The starting design is a 113-residue nanobody that sits against loops, strands and part of a helix on its target, a macro domain-containing protein. The structures and binding outcomes described here are all computed predictions, not measurements.

Target sequence: MNIDIIVGDITALDVDAIVNAANSTLLGGGGVDGAIHRAAGPRLMEACLAIPELSPGVRCPTGEARITAGFDLKARYIIHTVGPIWLGGQSGEPEQLASCYRQSLALATEYDLASIAFPAISCGVYGYPPHRAARVAVRTLLDAPEGGPSVVRVCCFSEDMAATWREALSGAR

Starting design: DVQLQASGGGSVQAGGSLRLSCVASQNIKDAYSLGWYRQVPGSQRERVALIRGESIEYAGSVEGRFTISRDNAKNSIYLQMNNLKPEDSAVYYCRAIYDVIYWGQGTQVTVSS

Folding the sequences together gives this model.
């Protein structure tokens, strides 16, 4: 597995799947979720509406992932995952964040994907401290079972975020 | 709603050959991935071979002995299996991935020693 940390627009990447930092409805939101919906076009909303609700308003629980086509994106698929809201770190947030990466990689393996790109899950309005999130992400990716994508990218919005992920990656190897 | 019909299984002595075929009900040019999997009772299905774009991958246990191919005009995927071993005995499934994953019915391959 090759892990690259890049700065850029995840919606423009030419990878087999991009990961969407979604909310549990899977019906769009702000931030990267909104950008993905805009770039993928309106068929994405139709696909998300077709994903069964597990309970009222919940198509994807925190820590889980679901897959759709990428529609108008260069990426063939979108993997939607719901990261934890940061409540101080004692409410299961590290385990839920690790589960986002693990389940996204499991879907990528199931779909025979060669490449996947992640955003900094939960590091926007969900408030997960970036250095903590980066350590969880990097540990989970490095511990992933064999047979998944050989190319894994973490696509950061800023150079400051990328520096945080690069430090975590260096310290975990 | 893609239908995949696998055929070509059967019984053969070790060292023999078989050719599996899988006919799809939709244009296989549109598929992201086309592949063959196999399963013995009580085990998980394992990947045998796949085509993804211009890339072809094989399980290490079959590399050099099995060949996956496609014929877009016939909407068909093939698995040529040479130098078969008893360990190759399984139900073989074709799989196509479009927006979602579709599986064919299995076809039994039995290799006797």
């Amino acid at each position: 597995m090759n892990i690259d940390i890049i700065v850029g627009d995840i919606t423009a990447l030419d990878v087999d799947a991009i990961v969407n930092a979604a909310n549990s409805t899977l019906l769009g939101g702000g931030g990267v979720d909104g950008a993905i919906h805009r770039a993928a076009g309106p068929r994405l909303m139709e696909a998300c509406l077709a994903i069964p609700e597990l309970s009222p308003g919940v198509r994807c629980p925190t820590g889980e992932a679901r897959i759709t086509a990428g529609f108008d994106l260069k990426a063939r698929y979108i993997i939607h995952t719901v990261g934890p809201i940061w409540l101080g770190g004692q409410s299961g947030e590290p385990e839920q964040l690790a589960s986002c990466y693990r389940q996204s990689l499991a879907l990528a393996t199931e779909y025979d994907l060669a490449s996947i790109a992640f955003p900094a899950i939960s590091c926007g309005v969900y408030g997960y401290p970036p250095h903590r999130a980066a350590r969880v992400a990097v540990r989970t990716l490095l511990d992933a079972p064999e047979g998944g994508p050989s190319v894994v990218r973490v696509c950061c919005f800023s150079e400051d975020m990328a520096a945080t992920w690069r430090e975590a990656l260096s310290g975990a190897r | 709603d893609v239908q995949l019909q696998a055929s070509g299984g059967g019984s053969v002595q070790a060292g023999g050959s078989l050719r599996l075929s899988c006919v799809a009900s939709q244009n296989i040019k549109d598929a992201y991935s086309l592949g063959w999997y196999r399963q013995v009772p009580g085990s998980q299905r394992e990947r045998v071979a796949l085509i993804r774009g211009e890339s072809i991958e094989y399980a290490g246990s079959v590399e050099g002995r099995f060949t996956i191919s496609r014929d877009n005009a016939k909407n068909s995927i093939y698995l040529q299996m040479n130098n078969l071993k008893p360990e190759d005995s399984a139900v073989y499934y074709c799989r196509a991935i479009y927006d979602v994953i579709y599986w064919g019915q299995g076809t039994q391959v039995t290799v006797s020693s």

Numbering runs sequentially along each chain, without an antibody numbering scheme. The interface centers on target D112, a loop aspartate. Binder R47 and R95 form salt bridges with it, S33 and Y37 hydrogen-bond to it, L50 rests against it, and R52 bonds to its backbone. In the binder's CDR1, Y32 lies against target D16, R76, Y77 and L113. In CDR3, I97 and I101 cover the target helix at Y111, with I101 also reaching E110. Each candidate is built on the running best, initially this design.

## Candidate 1: Y98G

Y98G yields a binder predicted to grip the target less firmly than the starting design. This CDR3 residue hydrogen-bonds to target Y77 through its backbone, and glycine keeps that bond. Elsewhere, however, binder S33 loses its bond to target D112, and binder D99 leaves target A69. Glycine's flexibility may unsettle the loop. The change is dropped.

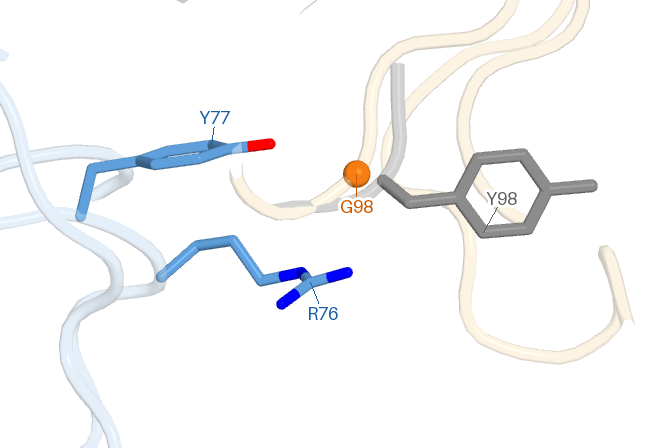
Y98G beside target R76 and Y77, with the old side chain in gray, the new residue in orange and target residues in blue. Only one of the repeated predictions is pictured each time, with dashes for its possible hydrogen bonds; some don't hold up in repeat predictions, and the text doesn't count them.

## Candidate 2: D30N/Y32H

Checked in silico, D30N/Y32H looks like an upgrade. In CDR1, N30 keeps the backbone bond to target R76. H32 gives up tyrosine's bond to target D16 and its contact with R76, but bonds to the backbone of Y111 as well as D112. Binder S33 also settles against target D112. The smaller ring may fit more easily, though neither change is tested alone. Both are carried forward.

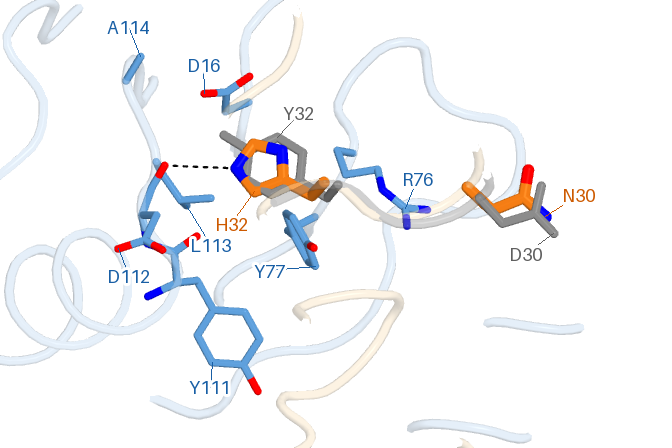
D30N/Y32H with target D16, R76, Y77, Y111, D112 and L113.

## Candidate 3: H32F

H32F renders the binder more potent in predicted binding. Phenylalanine cannot make histidine's hydrogen bonds, but it lies against target D16, Y77 and L113 and regains R76. The backbone bond to target R76 passes from binder N30 to Y98. This patch seems to reward a nonpolar ring more than polar bonding. F32 joins the running best.

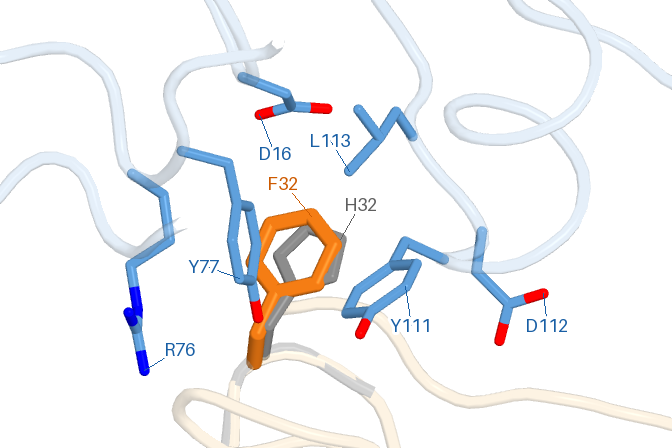
H32F among target D16, R76, Y77, Y111, D112 and L113.

## Candidate 4: I101N

The predicted effect of I101N is to weaken binding sharply. Isoleucine in CDR3 leans on target E110 and Y111, whereas asparagine only grazes them. The backbone bond to target R76 also shifts from binder Y98 back to N30. A polar amide is probably a poor cover for this stretch of helix, and I101 stays.

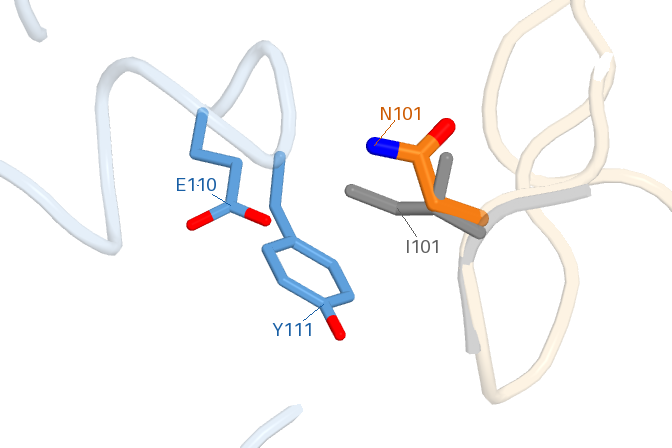
I101N beside target E110 and Y111.

## Candidate 5: F32L/I101A

For F32L/I101A, the computed call is much weaker binding than the running best. The changes remove the ring facing target Y77 and L113 and shorten the side chain covering E110 and Y111. The variant cannot be placed reliably on the target, so lost nonpolar contact is only a plausible cause. Neither change is kept.

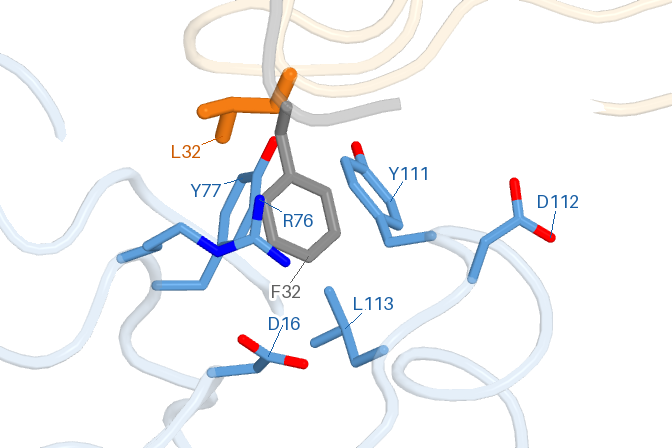
The F32L site with target D16, R76, Y77 and L113.

## Candidate 6: S33D/Y98D

S33D/Y98D yields a binder expected to hold the target far less firmly, and it is set aside. In the running best, S33 bonds to target D112, and the Y98 backbone to target R76 and Y77. No dependable arrangement emerges for the variant. A carboxylate at position 33 could repel D112, though Y98D may contribute too.

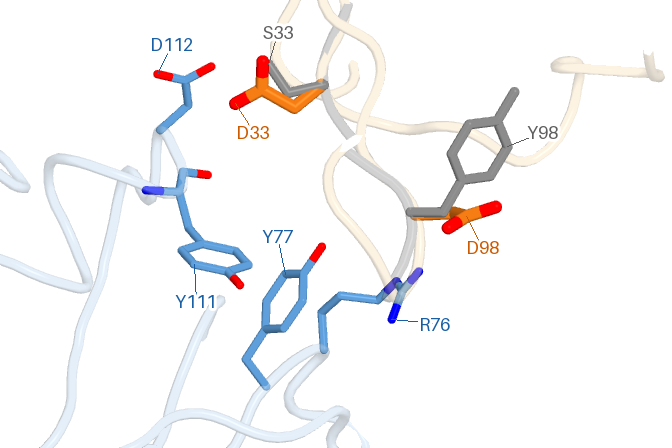
S33D/Y98D laid onto the earlier design's pose, with target R76, Y77, Y111 and D112.

## Candidate 7: F32Y/Y98F

In silico, F32Y/Y98F looks like a large downgrade. The hydroxyl of binder Y32 adds a bond to target D16, while F98 keeps the backbone bond to Y77 but loses the one to R76. Binder S33 and I97 no longer press against target D112, nor binder R52 against A114. A new hydrogen bond can thus accompany a looser fit overall. The pair is rejected.

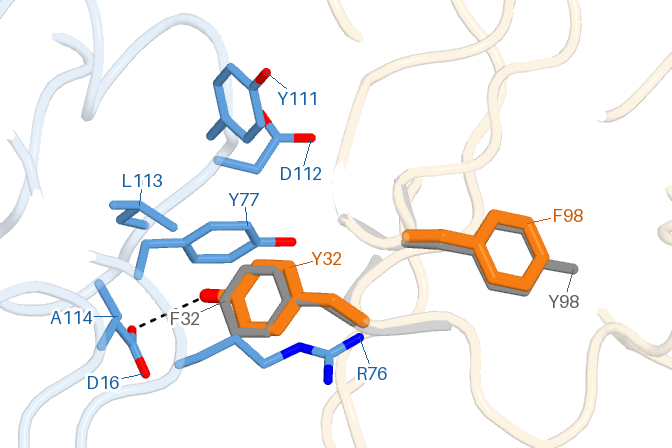
F32Y/Y98F with target D16, R76, Y77, D112 and A114.

## Candidate 8: F32L

F32L alone renders the binder much less potent in modelled binding. The variant has no trustworthy placement, so its contacts cannot be read. Leucine is hydrophobic too, which suggests that the patch formed by target D16, R76, Y77 and L113 needs the broad, flat face of a ring. F32 stays.

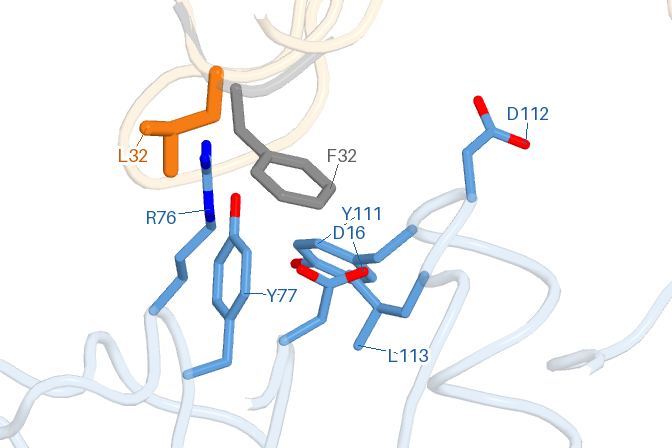
F32L with target D16, R76, Y77, Y111, D112 and L113.

## Candidate 9: Y98M/I101K

What Y98M/I101K does to predicted binding is weaken it greatly. Binder K101 still lies along target E110 and Y111 and adds a salt bridge to E110. Target R76, however, loses both its backbone bond from binder position 98 and a salt bridge with binder D99. The new charge pair apparently cannot make up for the rest, and both changes are dropped.

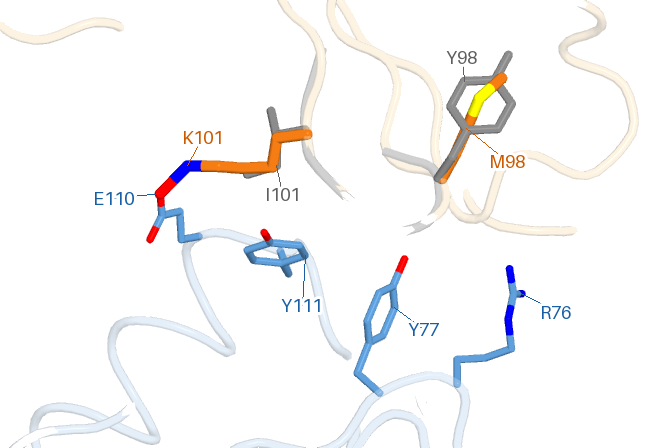
Y98M/I101K with target R76, Y77, E110 and Y111.

## Candidate 10: R52Q/V100T

The prediction for R52Q/V100T is binding far below the running best. In CDR2, Q52 keeps the bond to the target D112 backbone but rests on D112 instead of A114. In CDR3, T100 hydrogen-bonds to target Y111, which valine only brushed. Meanwhile binder S33 and I97 ease away from D112, and Y98 loses its bond to target R76. Either change could be responsible, and neither is kept.

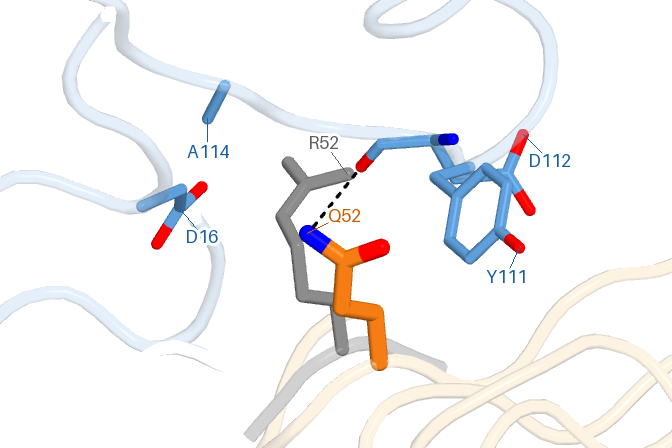
R52Q beside target D16, Y111, D112 and A114.

## Candidate 11: S33N/I101N

S33N/I101N yields a binder with a far weaker predicted grip. It enlarges the serine that bonds to target D112 and puts an amide where isoleucine covers E110 and Y111. How the variant would sit is uncertain. Since I101N is very costly alone, this says little about S33N. The running best stands.

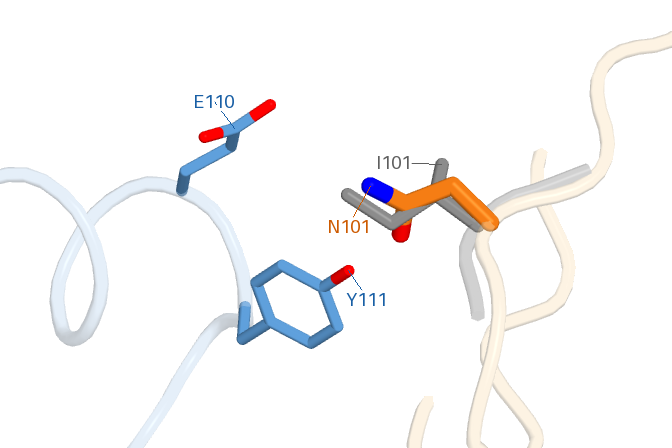
I101N laid onto the earlier design's pose, beside target E110 and Y111.

## Candidate 12: F32L/D99E

Checked computationally, F32L/D99E looks like a severe downgrade and is discarded. Binder D99 touches target A69 and pairs with R76, and glutamate offers the same charge on a longer arm. No reliable complex shows whether that pairing survives. Losing the ring at position 32 could explain the result by itself.

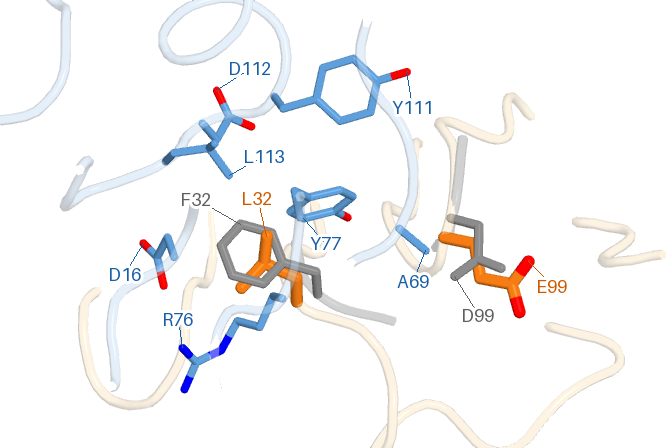
F32L/D99E with target D16, A69, R76, Y77 and L113.

## Candidate 13: R95K/I97V

R95K/I97V is predicted to make the binder more potent. In CDR3, K95 preserves both the salt bridge to target D112 and the bond to the E110 backbone. V97 stays on target Y111 but no longer reaches D112, and binder Y98 loses its bond to target R76. The contacts do not explain the gain, and neither change can be credited alone. Both enter the running best.

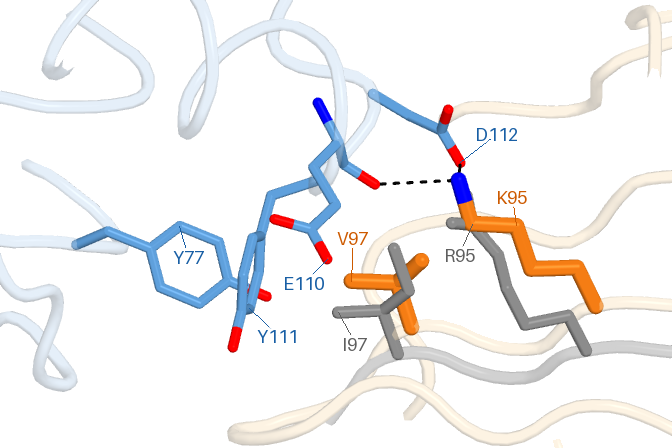
R95K/I97V with target Y77, E110, Y111 and D112.

## Candidate 14: D99Y

The computed effect of D99Y is to weaken binding drastically. It replaces the binder carboxylate that pairs with target R76 with a bulky, neutral ring, and the variant finds no convincing position on the target. The lost charge, the added bulk or both may be at fault. D99 is retained.

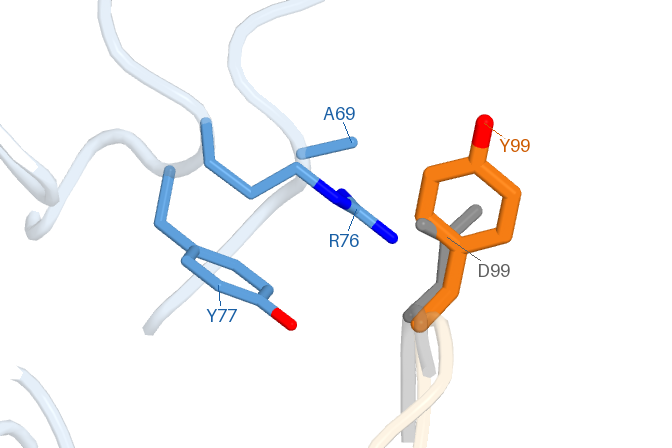
D99Y laid onto the earlier design's pose, with target A69, R76 and Y77.

## Candidate 15: I101R

For I101R, the modelled verdict is much weaker binding than the running best. Like lysine earlier, arginine keeps contact with target E110 and Y111 and gains a salt bridge to E110, so the contacts alone do not account for the drop. Stripping water from a charged group may cost more than the bridge repays. I101 stays.

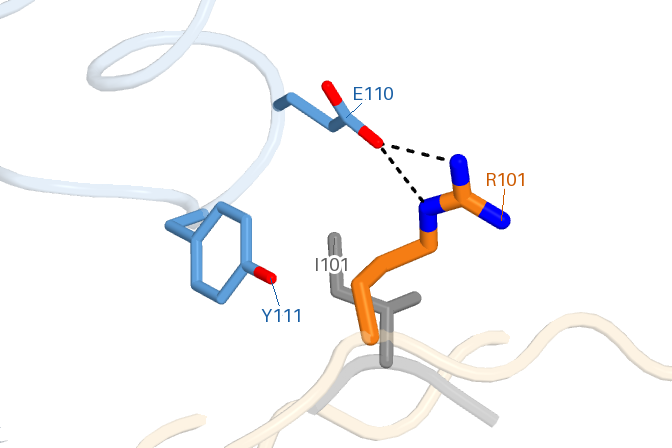
I101R beside target E110 and Y111.

## Candidate 16: L50P

L50P yields a binder predicted to hold the target less firmly. Leucine in CDR2 rests against target D112, whereas proline makes no lasting contact. Proline also lacks a backbone hydrogen-bond donor and could distort the local structure. The change is not adopted.

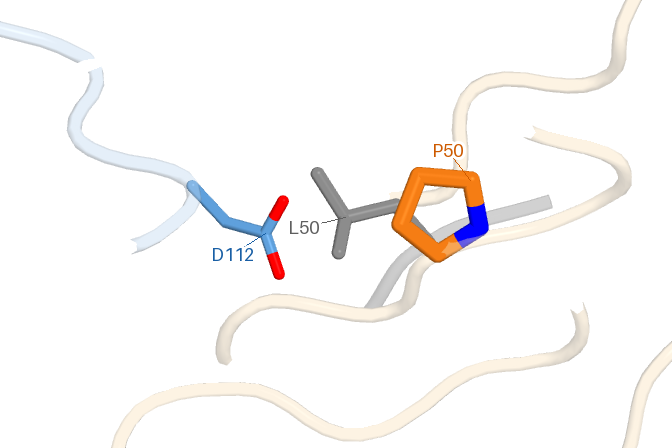
L50P beside target D112.

## Candidate 17: F32Y/V100F

In silico, F32Y/V100F comes out as a downgrade. Binder Y32 keeps the ring's contacts and adds bonds to target D16 and the D112 backbone. F100, like valine, hardly reaches target Y111. Burying the tyrosine hydroxyl may cost more than its bonds return, but V100F cannot be ruled out. The running best is unchanged.

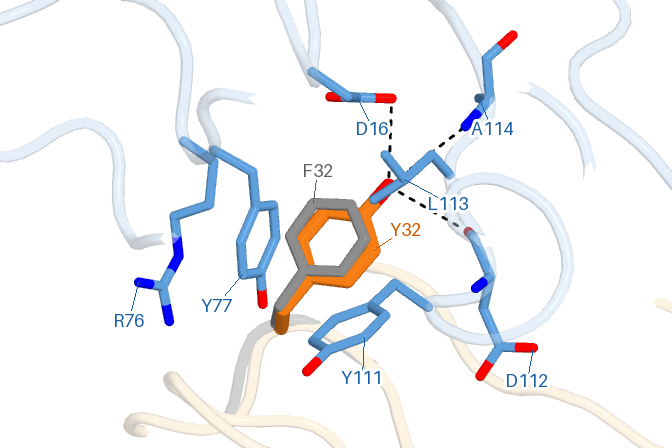
F32Y among target D16, R76, Y77, D112 and L113.

## Candidate 18: F32Y/S33Y

F32Y/S33Y renders the binder far less potent in the prediction, with no well-defined complex to inspect. Binder S33 sits snugly against target D112, where a tyrosine would probably crowd it. The added hydroxyl at position 32, near target D16, may also contribute. Both changes are dropped.

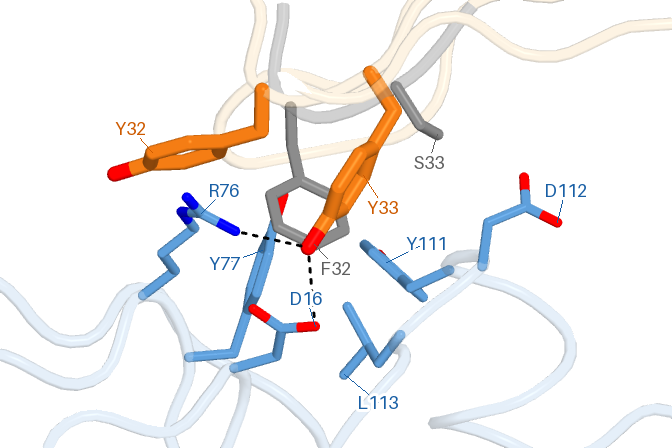
F32Y/S33Y with target D16, R76, Y77, Y111, D112 and L113.

## The final design and what the target favors

The overall best is candidate 13, which carries D30N/Y32F/R95K/I97V relative to the start. Its predicted binding is far better than the starting design's, and its interface is modelled with confidence.

Final sequence: DVQLQASGGGSVQAGGSLRLSCVASQNIKNAFSLGWYRQVPGSQRERVALIRGESIEYAGSVEGRFTISRDNAKNSIYLQMNNLKPEDSAVYYCKAVYDVIYWGQGTQVTVSS

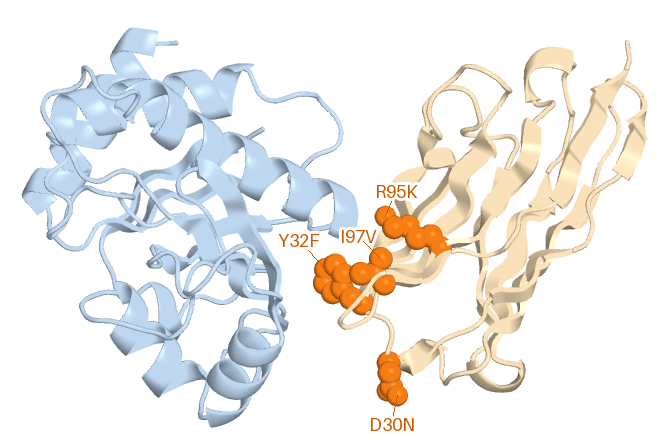
The whole final complex, with the target in pale blue, the binder in pale orange and the side chains that differ from the start as orange spheres.

The predictions favor a binder that surrounds target D112 with positive charge from R47 and K95, hydrogen bonds from S33, Y37 and R52, and nonpolar contact from L50. Proline at position 50 is best avoided. Acidic or larger residues at position 33 appear only in much weaker candidates, though always alongside another change.

At binder position 32, they favor phenylalanine against target D16, R76, Y77 and L113. Histidine does less well and leucine far less, and every pair that restores tyrosine falls behind. Over the target helix, they favor branched nonpolar side chains, with V97 (tested together with K95) on Y111 and I101 on both E110 and Y111. Near target R76 and Y77, they favor keeping the charge of binder D99 and the backbone bond of Y98, where glycine does less well than tyrosine.

Above all, the predictions argue against giving up a good nonpolar fit at binder position 32 or 101 for an extra hydrogen bond or salt bridge.